Student: Which surface are we trying to cover on this GST C-terminal domain-containing protein from the Telluria group?

The target is: MLDFYYVATPQGQQLLMFLEETGLPFRRIPKANSLAMVDHWPMDAGEPLALQESGAMLLYLAEKAGFGLPAGMRARTEARQWLFWQKSFECHGRETAELFSTLDKQLAEQAYLCGEQYSVADIACFPWVSARGAQLAAYPSLARWFHAISQRPATQRAYGREMSTFAGAPDRPDPEVDIPALAGVLP

The starting 68-residue minibinder is: MTLREAIRRRFPGLPEDQVAYLAWLLEKYLRDPESFEAYVERIKDGRSPYGRLAKRFRRFIRRYRRRR

Tutor: A patch of helices and loops, including target M1, E21 to P25, W41 to M43 and K64 to F67. Every structure and binding outcome here is computed rather than measured.

Student: How does K28L+R31S+Y50L rate as a change to the binder?

Tutor: Harmful, the prediction says. Neither the start nor this variant docks convincingly, so contacts cannot explain why.

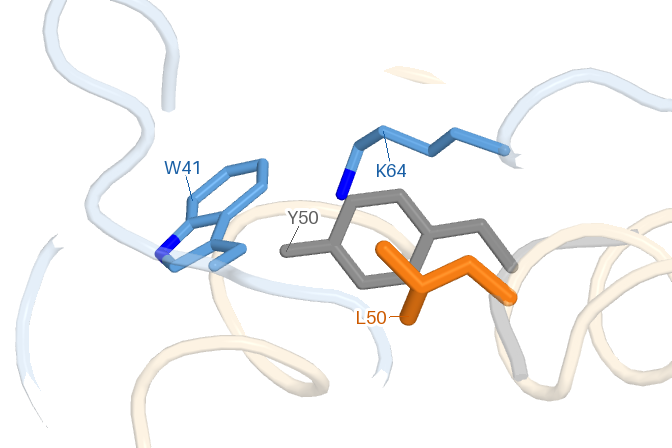
Y50L near target W41 and K64, with the old binder overlaid on the new pose, old side chain gray, new orange and target blue. Only one of the repeated predictions is pictured each time, with dashes for its possible hydrogen bonds; the text counts only contacts that most of the models share.

Student: Does L26V+E27T+Y50F strengthen the binder's hold?

Tutor: No, predicted binding stays roughly where it was, still without a reliable placement. We keep the start.

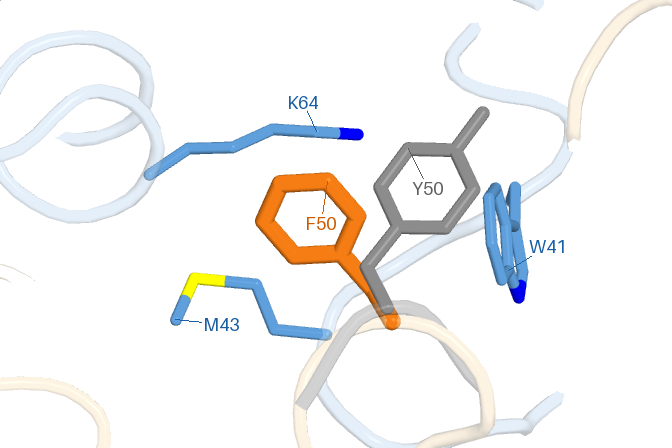
Y50F overlaid near target W41, M43 and K64.

Student: Does D17L+W24V make it stickier?

Tutor: No, less sticky in the model. Binder helix 2 loses a charge and an aromatic ring, but its placement is too uncertain to interpret.

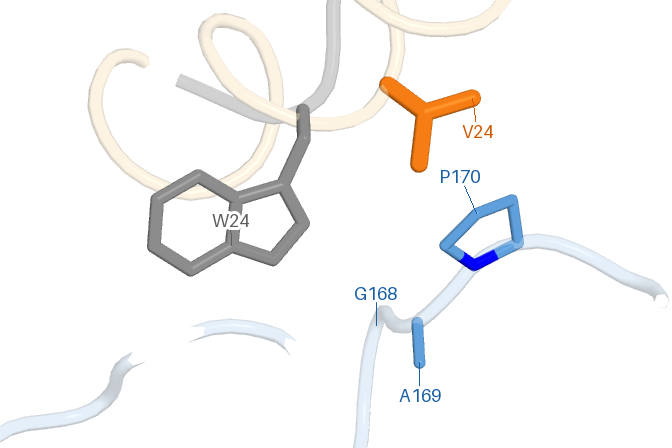
W24V overlaid near target G168, A169 and P170.

Student: True or false: R47F+Y50N changes binding very little.

Tutor: True, as predicted. Adding a ring to a binder loop and removing one from helix 4 leaves docking unresolved.

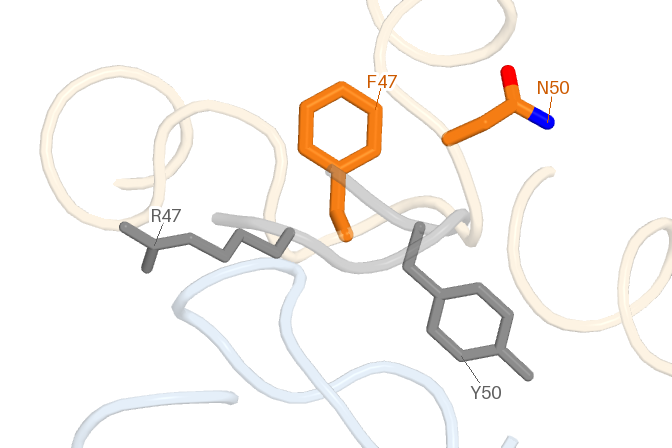
R47F+Y50N overlaid, with no target residue close enough to draw.

Student: Is R9L+D17W+A20I predicted to bind more strongly?

Tutor: No, more weakly. The extra hydrophobic side chains yield no dependable pose, and the start remains the best design so far.

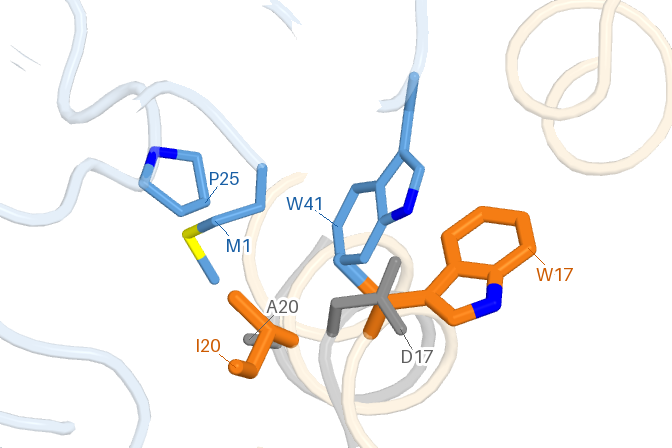
D17W+A20I overlaid near target M1, P25 and W41.

Student: How would you rate A6L+P15R+D17H+G51I?

Tutor: Beneficial, by prediction, so it carries forward. A credible pose appears: binder H17 rests against target W41, M43 and K64, and binder I51 against target T22 and G23. Binder L6 meets target L186, while binder R15 grazes target M43. The ring and larger aliphatic groups plausibly supply packing surface, though no swap earns the credit alone.

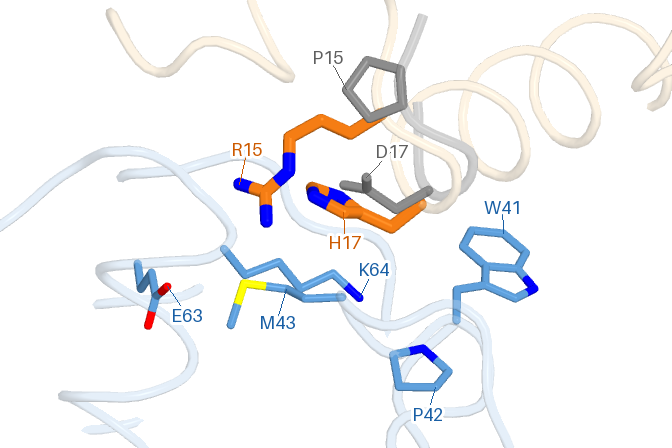
P15R+D17H near target W41, M43 and K64.

Student: Does R15V+W24Q+R42S+Y64H strengthen that design's hold?

Tutor: No, predicted binding gets far weaker and the pose becomes uncertain. Binder W24 loses the ring that lies against target M1, P25 and W41, a likely cost. But the swaps also remove binder R42, which meets target M163, and the lightly touching binder R15 and Y64.

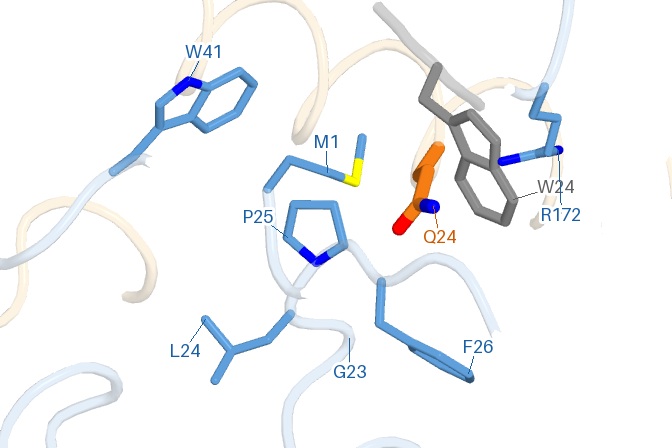
W24Q near target M1, P25 and W41.

Student: Does A20I+K28L make the binder stickier?

Tutor: No, far less sticky in the model, with no settled pose. In the best design so far, binder A20 sits against target W41, while binder K28 has no lasting contact. Branched isoleucine may crowd the target's ring.

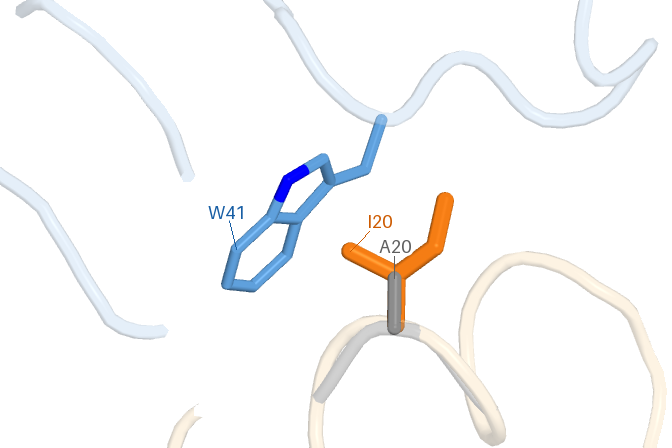
A20I laid onto the earlier pose beside target W41.

Student: True or false: A20I+W24S changes binding very little.

Tutor: False; predicted binding deteriorates sharply, and reliable docking is lost. Both original binder residues touch target W41, so enlarging one and shrinking the other may spoil the fit around it.

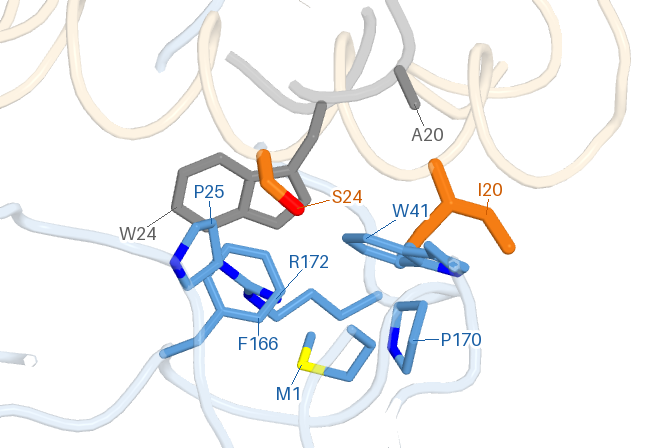
A20I+W24S near target M1, P25 and W41.

Student: Is R4K+Y64F predicted to bind more strongly?

Tutor: Yes, and both swaps are kept. Binder F64 packs against target V185, which the tyrosine only brushes, while binder position 4 gives up a faint contact with target W41. Dropping the hydroxyl may suit the nonpolar valine, though that swap is not isolated.

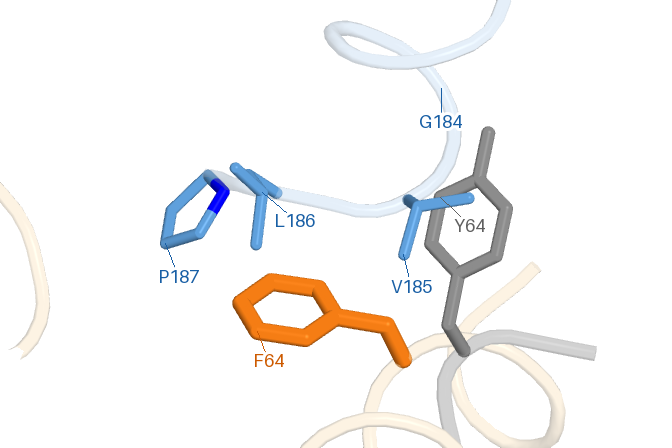
Y64F near target V185 and L186.

Student: How does W24Y+I51A rate?

Tutor: Harmful, according to the prediction. Binder Y24 retains the contacts with target M1, P25 and W41, but binder A51 scarcely reaches target T22. Losing isoleucine's packing there seems the likelier cause.

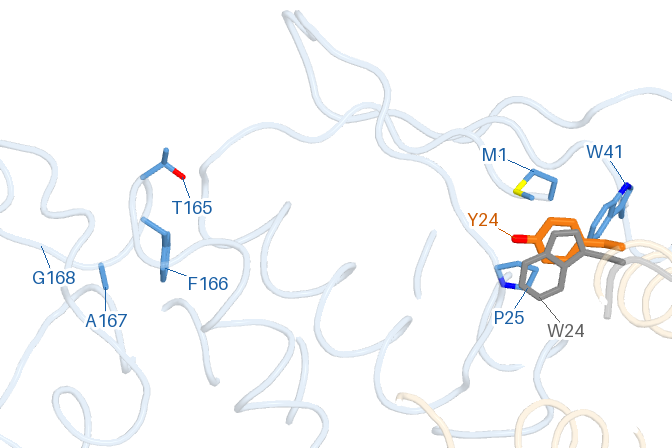
W24Y near target M1, P25 and W41.

Student: Does A20S+L22I+I43V strengthen the hold?

Tutor: No, modelled binding gets much weaker, with no trustworthy pose. Beforehand, binder A20 touches target W41, binder I43 touches target G23, and binder L22 has no steady partner. Shortening I43 or disturbing the binder's own packing could be responsible.

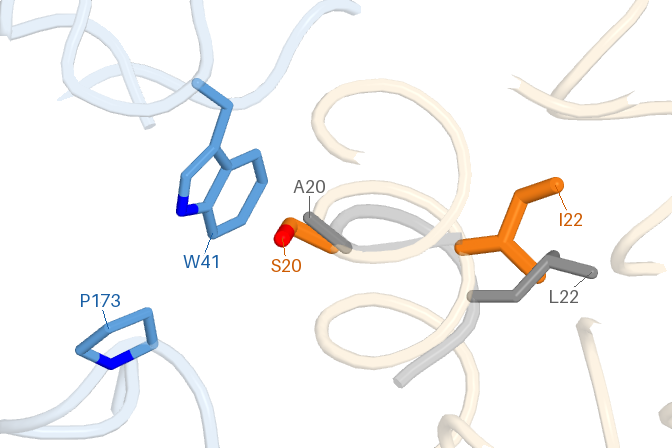
A20S+L22I laid onto the earlier pose near target W41 and P173.

Student: Does W24Y+P49D make it stickier?

Tutor: Yes, far stickier by prediction, making it the best design so far. The pose shifts, binder Y24 adds target F166 to that position's contacts, and binder S48 meets target A65. Where binder P49 lies against target A65 and G66, D49 forms a backbone-to-backbone hydrogen bond with A65. Proline lacks a backbone NH, so removing it may matter more than adding a charge.

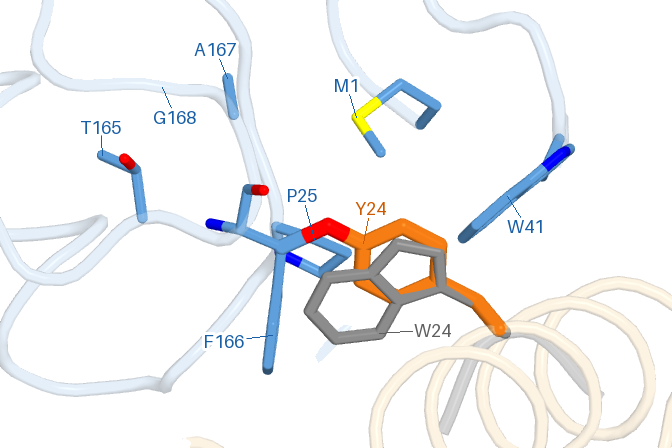
W24Y near target M1, P25, W41 and F166.

Student: True or false: A20S+Y24W+P33K changes that design's binding very little.

Tutor: False; predicted binding improves, and these swaps carry forward. The pose moves again. Binder S20 touches target W41 as alanine does, the restored W24 keeps target M1, P25 and W41 but not F166, and binder position 33 still has no stable contact. These contacts don't explain the gain.

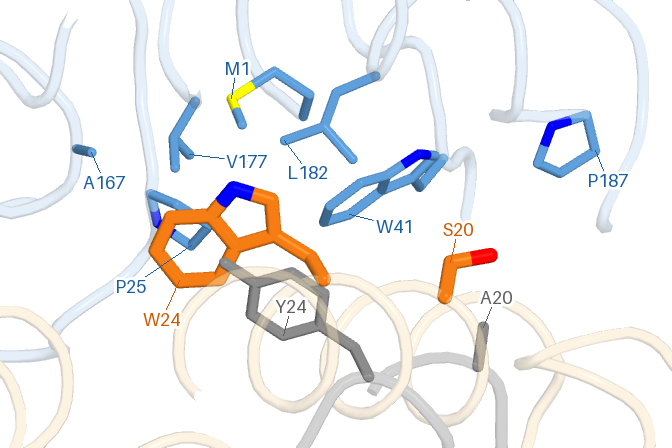
A20S+Y24W near target M1, P25 and W41.

Student: Is H17L+Y39K+D49T predicted to bind more strongly?

Tutor: No, far more weakly, without a clear placement. It replaces binder H17, which sits against target W41, M43 and K64, binder Y39, which hydrogen-bonds to the backbone of target G23, and binder D49, which bonds to target A65. Threonine could keep a backbone bond, so I suspect the lost rings.

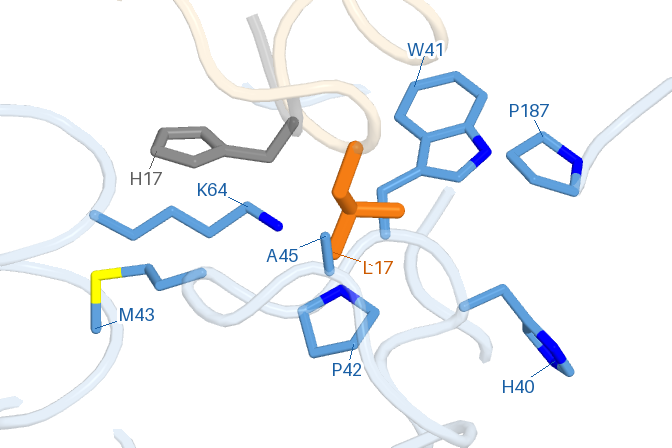
H17L laid onto the earlier pose near target W41, M43 and K64.

Student: How would you rate Y21L+E27Y?

Tutor: Very harmful in the model. Binder L21 keeps target P25 but loses W41, and binder Y50 loses target K64 as the pose shifts. New contacts, including binder Y27 with target P173 and binder L6 with target I179, don't compensate. Leucine may be unable to span both partners as tyrosine does.

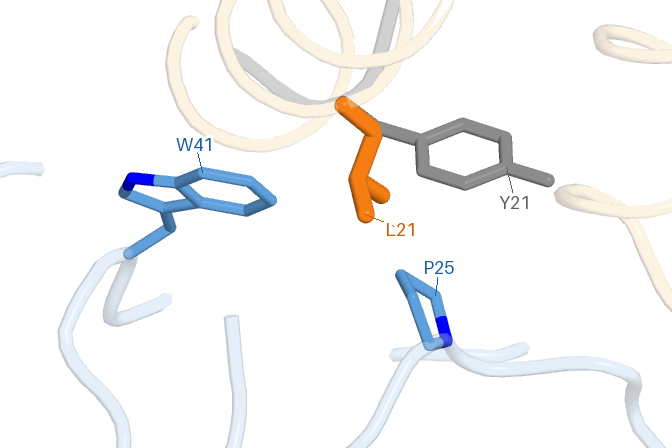
Y21L overlaid near target P25 and W41.

Student: Does S20I+K28H+D49Q strengthen the hold?

Tutor: No, computed binding gets far weaker. Yet binder I20 still meets target W41, binder Q49 keeps the backbone bond to target A65, and binder H28 gains target F166 and A169. The contacts offer no clear cause, though bulk at binder position 20 may drive the accompanying shift in pose.

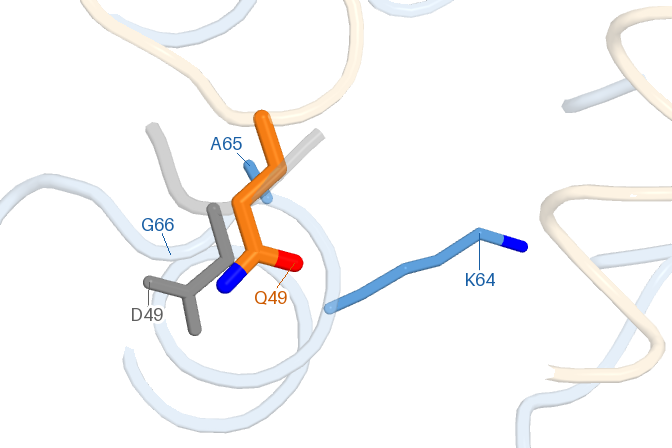
D49Q near target K64, A65 and G66.

Student: Does E27Y+Y50L make the binder stickier?

Tutor: No, it is predicted to be less sticky. Binder L50 keeps target L24 and gains a backbone bond to target A65, but loses target P25 and K64. The shifted binder gains Y27 packing against target P173 and I179 and an R42 salt bridge to target E20, while its I43 and D49 lose their packing against target G23 and A65. Tyrosine's broad coverage may be worth more than those gains.

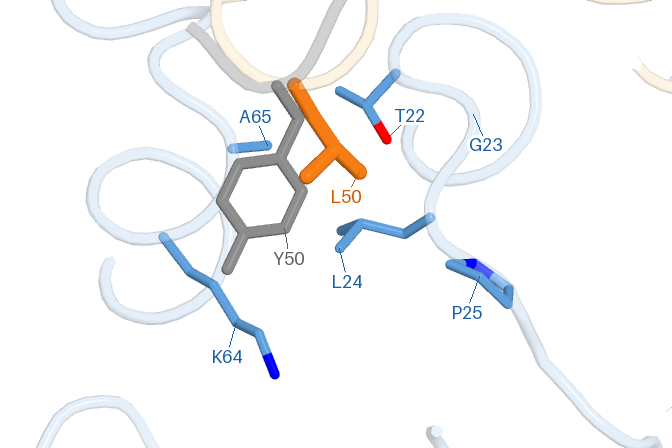
Y50L near target L24, P25, K64 and A65.

Student: Which design comes out best overall?

Tutor: The one carrying R4K+A6L+P15R+D17H+A20S+P33K+P49D+G51I+Y64F. It is predicted to bind far better than the start, with a confidently modelled interface.

Its sequence is: MTLKELIRRRFPGLREHQVSYLAWLLEKYLRDKESFEAYVERIKDGRSDYIRLAKRFRRFIRRFRRRR

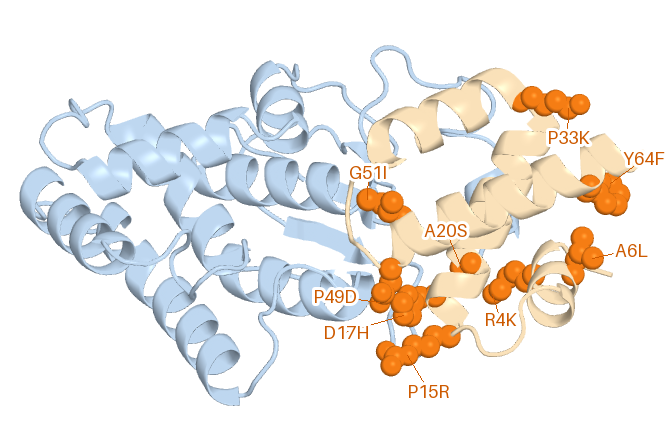
The final complex, with the target pale blue, the binder pale orange and side chains that differ from the start as orange spheres.

Student: So what does this target want from a binder?

Tutor: The predictions favor rings around target W41, supplied by binder H17, Y21 and W24, with the latter two also covering target P25. Beside them, binder position 20 appears to suit a small alanine or serine.

Along target T22 to P25, they favor aliphatic packing from binder I43 and I51, a hydrogen bond from binder Y39 to the target backbone, and an aromatic binder Y50 that also reaches target K64. Binder S48 bonds to the backbone of target T22, and binder position 49 seems best with a non-proline backbone that can bond to target A65.

They argue against isoleucine at binder position 20, losing the rings at 17, 21, 24, 39 or 50, shrinking 51, and trading central packing for outlying contacts near target P173. Because the swaps come in groups, each preference remains an inference.